User: The target is a bacterial MazF family transcriptional regulator.

Target sequence: MKRGELYRVYNGSKNDPKKYRVFVIVSRQILIDSKFSTVTCAPVYSNYDSISTQVQIGIEEGLKHKSSIHCDELISIPKTLLTNYIGILSEEKLFELKEALTIALEIEY

Starting minibinder: MREYTEEELRAILAEAIRYEQSPDFDSDDDGGAYVKAFAARILGDPDPDNERQREAFALLQQLFALPEYKAFRAEAQ

Predicted starting complex, target first:
Amino acid sequence: MKRGELYRVYNGSKNDPKKYRVFVIVSRQILIDSKFSTVTCAPVYSNYDSISTQVQIGIEEGLKHKSSIHCDELISIPKTLLTNYIGILSEEKLFELKEALTIALEIEY
Amino acid sequence: MREYTEEELRAILAEAIRYEQSPDFDSDDDGGAYVKAFAARILGDPDPDNERQREAFALLQQLFALPEYKAFRAEAQ
Repeated sequence: MKRGELYRVYNGSKNDPKKYRVFVIVSRQILIDSKFSTVTCAPVYSNYDSISTQVQIGIEEGLKHKSSIHCDELISIPKTLLTNYIGILSEEKLFELKEALTIALEIEY
Repeated sequence: MREYTEEELRAILAEAIRYEQSPDFDSDDDGGAYVKAFAARILGDPDPDNERQREAFALLQQLFALPEYKAFRAEAQ
């Protein structure tokens, strides 16, 4: 499990097991490698709102269709739910992710 | 992960392109996860675990780097 990995996570009921959400792990690697039970993730959706906090991804990240990472919508997810690997961000997309997160959280360097 | 010859990679690429051009690419119930569909339809593993999916993604990355695939994507858009 690494920062920038994409996973499908069940967000449906037993009556609708086909309902998935896609997430990107954005936590620092030392937390990911620890016994801490959760990781911080950003959701991936099909829409792109043309804002700097959204990172465009697609086939190269293992998704059939164009999508974007929505960094304004961070959430904690239990590590035990990250069981359906999709792919991983390239170094270029990891850099875009860093910039998007910086803007989304108003971090100044 | 198994090493693939250049001939094997090109054969796998041809199957992937045929899949992408088929109606199944959009209609398969994989939640938009290409690696899962790729493992099932092209690698013959319909229920891959996370390690198998990581291997399938590594192979997809090799295919996506091929000039023939890049040309296919450019013409499809």

All structures and outcomes here are computed predictions, and none has been measured. What happens with F to P at position 64 of the binder?

Model: The binder's F64, in helix 4, rests against the target's I59 and E60. The mutation is predicted to diminish binding. Proline makes no lasting contact, and the binder's Y19 and F25 let go of the target's K64 and H65, respectively. Proline probably both removes a hydrophobic contact and disturbs the helix.

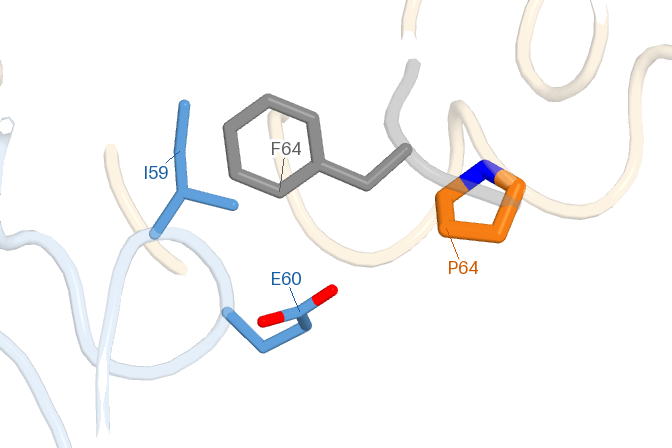
F to P at position 64 beside target I59 and E60, with the old side chain gray, the new one orange and target residues blue. In every panel, a dashed line is a polar contact in that particular model; the text follows the consensus of the predictions, so the two can differ.

User: What about D to E at position 26, D to H at 30, K to R at 36 and R to P at 54?

Model: The binder's D26 hydrogen-bonds to target H65, D30 forms a salt bridge with target K64, and K36 lies near the like-charged target R8. Binder R54 engages the target's E5, Y7 and Y85. This variant is predicted to diminish binding greatly, and no reliable complex emerges. Proline within helix 4 is a plausible cause, though the mutations cannot be separated.

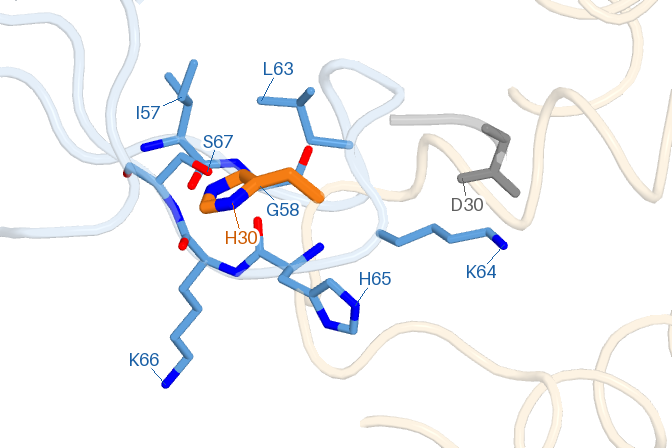
D to H at position 30, overlaid on the earlier pose, near target L63, K64 and H65.

User: And D to G at position 30 alone?

Model: This binder loop aspartate pairs with target K64, while its backbone hydrogen-bonds to target R8. Glycine is predicted to diminish binding. Its backbone bonds to target Y20 instead, and binder F25 and D26 lose hold of target H65. The missing salt bridge and a looser loop may both contribute.

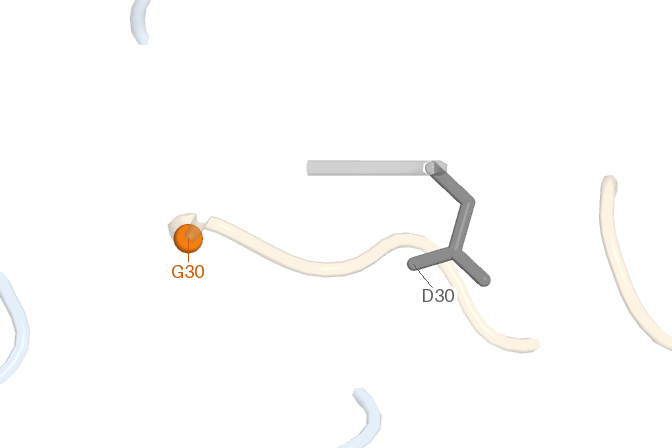
D to G at position 30, with the old binder overlaid on the new pose.

User: What does A to S at position 33 do?

Model: A33, in the same binder loop, sits against target I86. Serine is predicted to boost binding, making this the best design so far. It still touches I86, and binder F64 loses contact with target E60, so the contacts don't explain the gain.

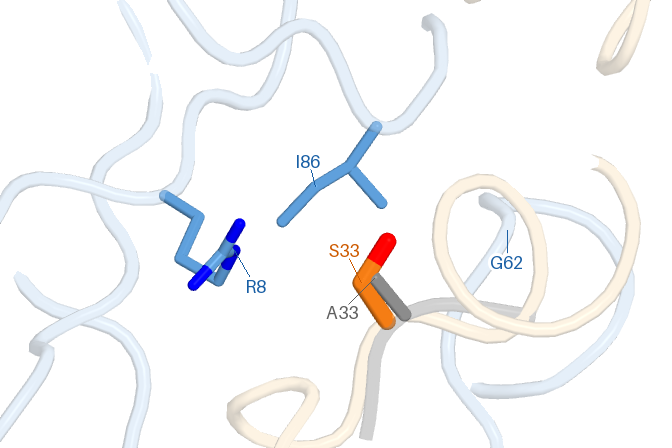
A to S at position 33, with target R8, G62 and I86.

User: Keeping S33, how about D to W at position 30?

Model: The binder's D30 lies against target K64 and pairs with its charge. Relative to the best design so far, the mutation is predicted to diminish binding. Tryptophan makes only a backbone hydrogen bond to target R8, although new contacts appear elsewhere. As with glycine, losing the negative charge beside K64 is the likely cost.

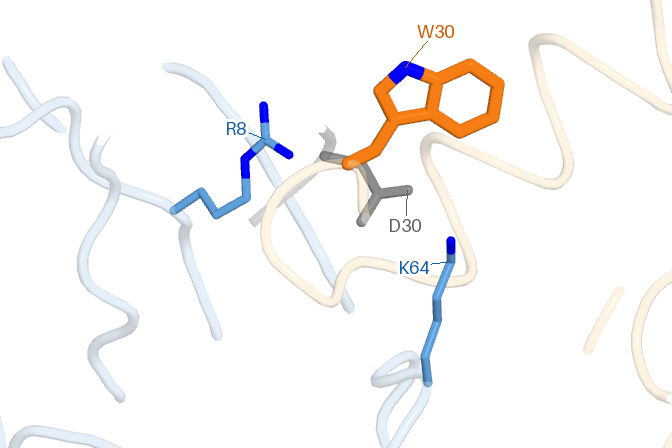
D to W at position 30, with target R8 and K64.

User: Suppose a variant has D to G at position 30, S to D at 33, D to S at 49 and N to D at 50?

Model: Binder D30 pairs with target K64, S33 touches target I86, and D49 has no stable partner. Binder N50, in helix 4, hydrogen-bonds to the target backbone at L82, N84 and Y85. Together the mutations are predicted to diminish binding. D33 gains a salt bridge to target R8, but G30 and S49 hold nothing, and D50 only grazes target T83 and Y85. Aspartate lacks asparagine's side-chain hydrogen-bond donor, so the new bridge may be outweighed by losses at 30 and 50.

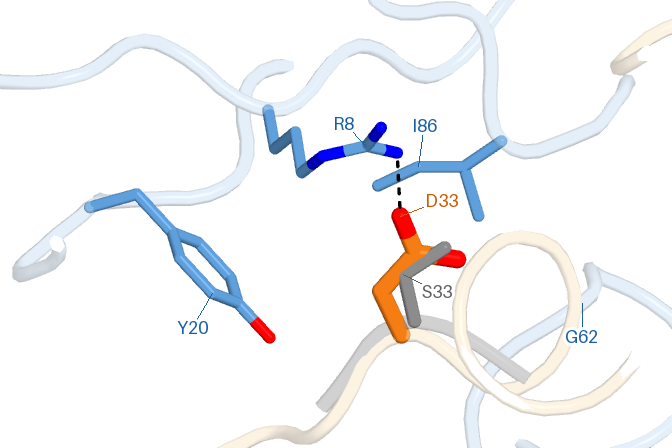
S to D at position 33, with target R8, Y20, G62 and I86.

User: What comes of S to T at position 33, N to M at 50, R to M at 54 and F to D at 57?

Model: Binder S33 meets target I86, N50 bonds to the target backbone, and R54 pairs with target E5. Binder F57 covers the target's E61, G62, Y85, G87 and I88. The combination is predicted to diminish binding sharply, leaving no trustworthy placement. It probably strips helix 4 of polar anchors while putting a charge where an aromatic ring fits, but no single mutation can be blamed.

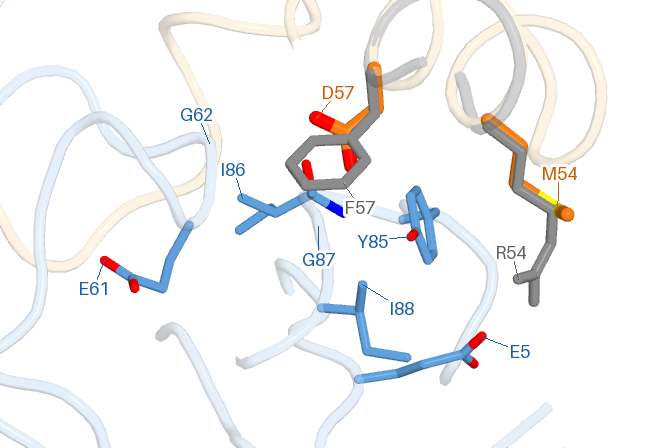
F to D at position 57 and R to M at 54, overlaid on the earlier pose, near target E5, E61, Y85 and I88.

User: How does V to H at position 35 fare?

Model: V35, in the binder's helix 3, nestles against target I86. This one mutation is predicted to diminish binding greatly, and the binder's position becomes uncertain. The site likely has too little room for a larger, polar ring.

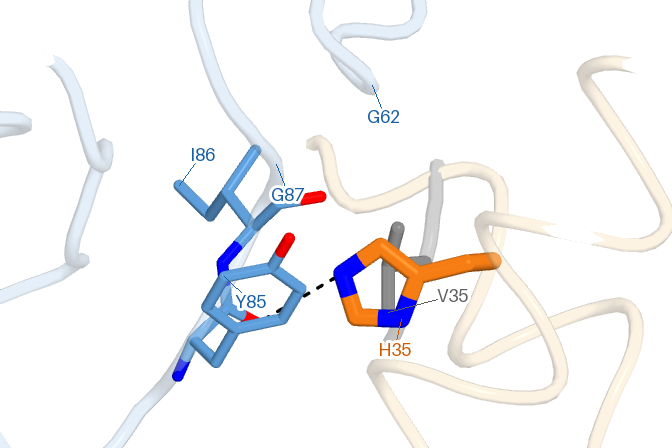
V to H at position 35, with target G62, Y85, I86 and G87.

User: What about D to V at position 29, G to A at 32, S to P at 33 and F to W at 64?

Model: Binder D29 brushes target K18, and G32 shares a backbone hydrogen bond with target K64. Binder S33 and F64 touch target I86 and I59, respectively. The variant is predicted to diminish binding severely, with no dependable bound arrangement. Alanine and proline may force the loop out of shape, though the other mutations could matter too.

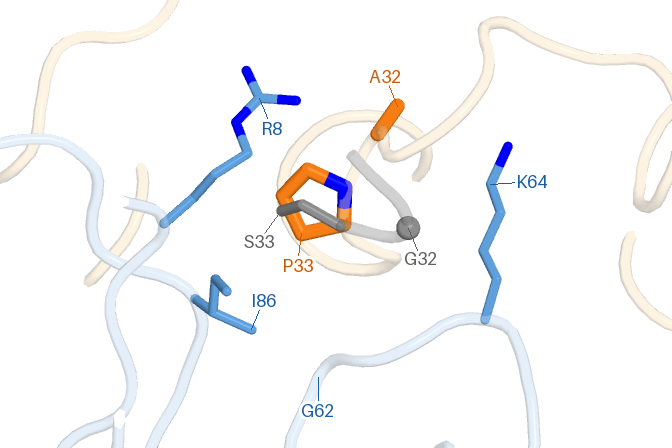
S to P at position 33 and G to A at 32, with target R8, G62, K64 and I86.

User: And Y to F at position 19, G to E at 31, V to T at 35 and Q to E at 61?

Model: Binder Y19, in helix 1, hydrogen-bonds to target K64, and G31 skims target R8, Y20 and V22. Binder V35 touches target I86, and Q61 bonds to the backbone of target E60. Predicted binding is about unchanged, so these mutations are not kept. E31 gains a salt bridge to target R8 and hydrogen bonds to target Y10 and Y20. T35, similar in size to valine, keeps the I86 contact and bonds to the target backbone. However, binder F19 and E61 lose the old hydrogen bonds, and contacts with target H65 disappear. Gains and losses plausibly cancel.

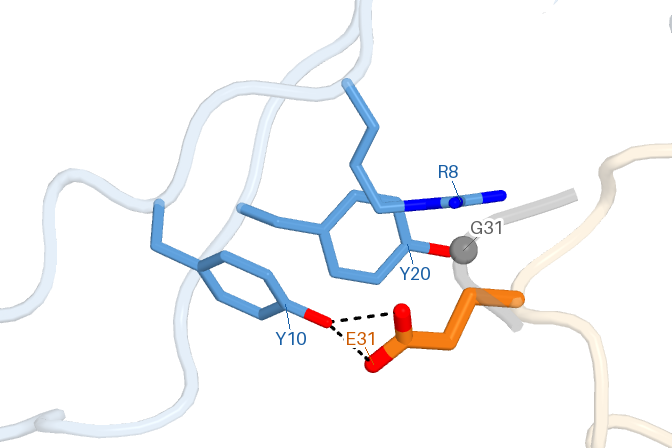
G to E at position 31, with target R8, Y10 and Y20.

User: What does S to F at position 33 give?

Model: The binder's serine touches target I86. Phenylalanine is predicted to diminish binding. Its ring reaches the target's R8, V22 and L63 as well as I86, yet the binder loses contacts with target H65 and T83. The extra bulk may shift neighbouring parts of the interface.

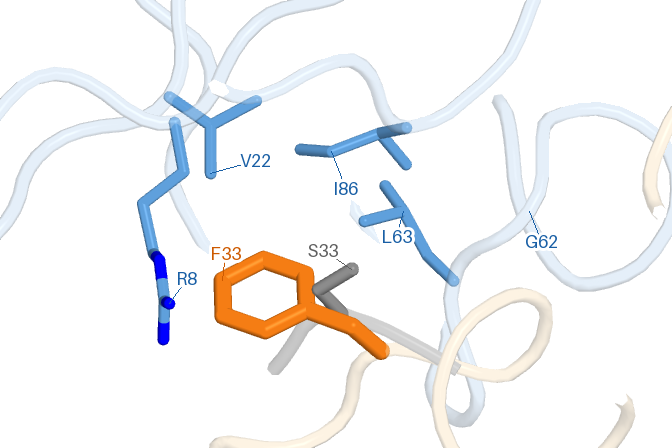
S to F at position 33, with target R8, V22, L63 and I86.

User: How about Y to L at position 69?

Model: Y69, in the binder's helix 5, makes only glancing contact with target I59. Leucine is predicted to diminish binding greatly. It has no persistent target contact, and binder D26 loses its bond to target H65 amid other gains and losses. These shifts don't readily explain so large an effect; perhaps the tyrosine supports the binder's own fold.

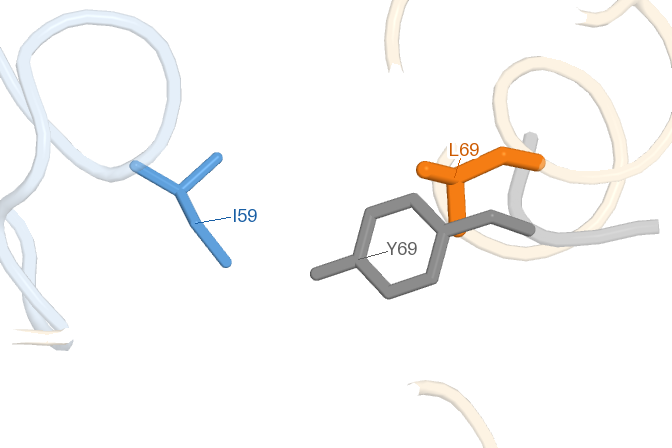
Y to L at position 69, with target I59.

User: What happens with F to T at position 25, N to Q at 50, Q to I at 53 and R to V at 54?

Model: Binder F25, in helix 2, lies against target K64 and H65. Binder N50, Q53 and R54 line the target's loop from L82 to Y85, with R54 also reaching target E5 and Y7. This set is predicted to diminish binding steeply, and no convincing complex results. Disturbing both patches at once is probably too costly, though each mutation's share is unknown.

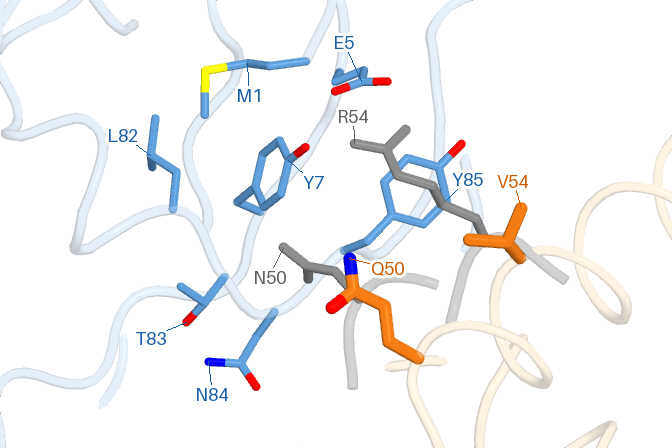
N to Q at position 50 and R to V at 54, with target E5, Y7 and L82 through Y85.

User: And Y to E at position 34?

Model: Y34, in the binder's helix 3, leans on target I59 and K64 and shares a backbone hydrogen bond with target G62. Glutamate is predicted to diminish binding greatly, and the binder cannot be placed reliably. A charged side chain presumably cannot replace the ring's broad contact with isoleucine and the lysine's hydrocarbon stem.

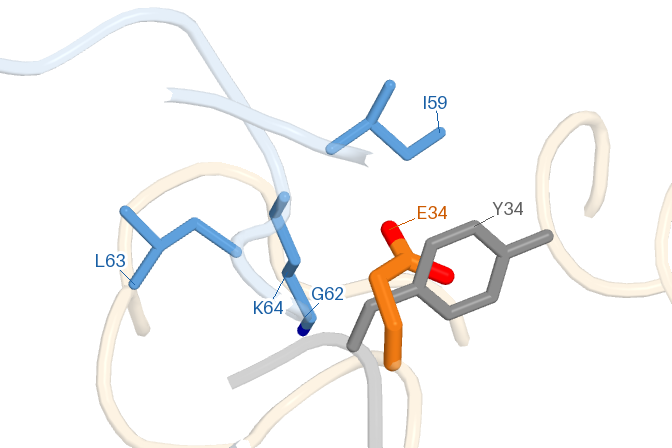
Y to E at position 34, with target I59, G62, L63 and K64.

User: What about Q to S at position 53?

Model: Q53, in the binder's helix 4, rests on target N84 and Y85. The mutation is predicted to boost binding, and it joins S33 in the best design so far. Serine keeps the Y85 contact, while binder N50 now also touches Y85 and binder F64 regains target E60. A shorter side chain may let the helix settle closer.

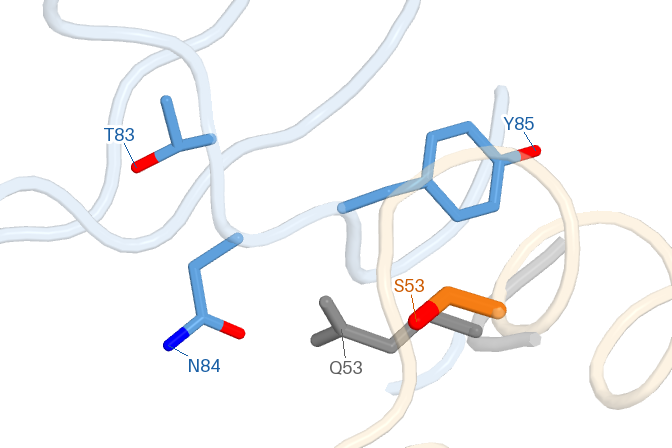
Q to S at position 53, with target T83, N84 and Y85.

User: From there, what does D to Y at position 24 do?

Model: D24, in the binder's helix 2, only brushes target K64. The mutation is predicted to leave binding much the same and is not carried forward. Tyrosine hardly reaches K64 either, which suggests a peripheral position.

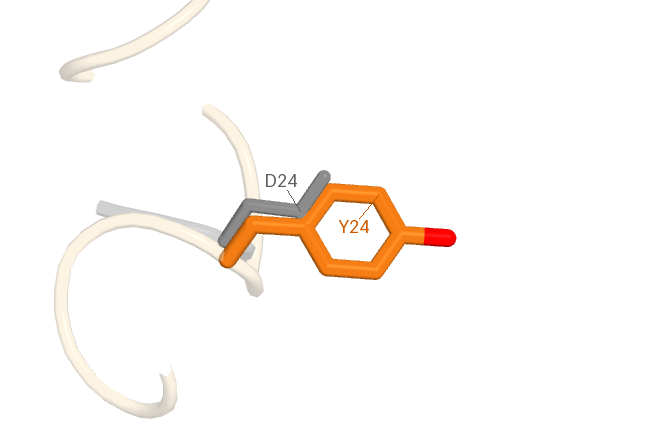
D to Y at position 24 of the binder.

User: How about D to E at position 26, G to N at 32, K to L at 36 and E to R at 75?

Model: Binder D26 hydrogen-bonds to target H65, and G32 bonds backbone to backbone with target K64. Binder K36 and E75 have no consistent target partner. The variant is predicted to boost binding and becomes the best design so far. E26 and N32 preserve the old bonds. N32 also touches target L63 and hydrogen-bonds to target S67 and the backbone of K64 and H65. L36 settles against target R8, N84 and I86, R75 stays unengaged, and binder D29 gains a salt bridge to target K19. The asparagine's bonds and an uncharged leucine beside R8 are plausible contributors, but neither is tested alone.

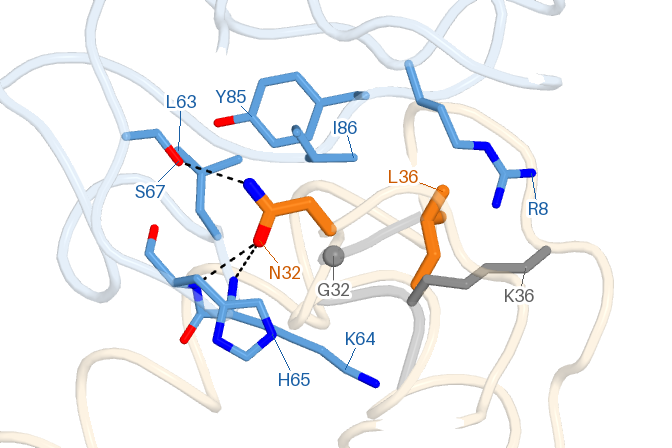
G to N at position 32 and K to L at 36, with target R8, L63, K64, H65, S67 and I86.

User: Which design is best overall?

Model: That variant, which differs from the start by E26, N32, S33, L36, S53 and R75. Together these mutations are predicted to boost binding greatly, with a confidently modelled interface.

Final sequence: MREYTEEELRAILAEAIRYEQSPDFESDDDGNSYVLAFAARILGDPDPDNERSREAFALLQQLFALPEYKAFRARAQ

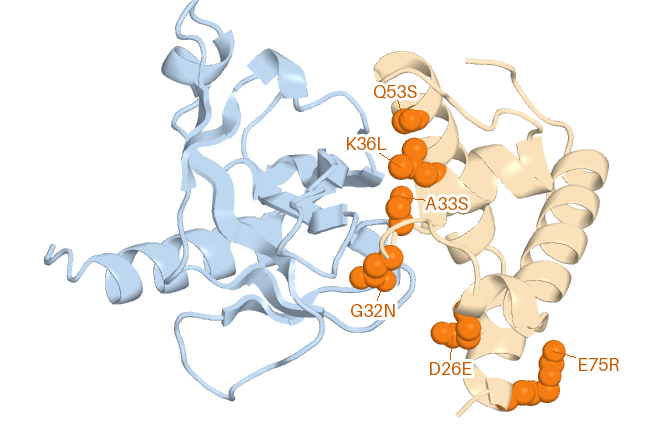
The final complex, with the target pale blue, the binder pale orange and side chains that differ from the start as orange spheres.

User: What does this target want from a binder?

Model: The predictions favor holding two neighbouring patches. Around the target's G62 to H65, they favor binder aromatics at 19, 25 and 34, a hydrogen-bonding acid at 26, aspartate at 30 for target K64, and asparagine at 32. Of these, Y34 and D30 have the support of single mutations.

Around the target's L82 to I88, they favor small serines at binder positions 33 and 53, a compact side chain at 35, leucine at 36, an amide donor at 50 and an aromatic at 57, with R54 reaching target E5. The evidence for 36, 50, 54 and 57 comes only from contacts and combined mutations.

They also favor keeping binder F64 and Y69 near target I59, and avoiding proline in helix 4, bulk at 33 or 35, loss of the charge at 30, and acids in place of the rings at 34 or 57.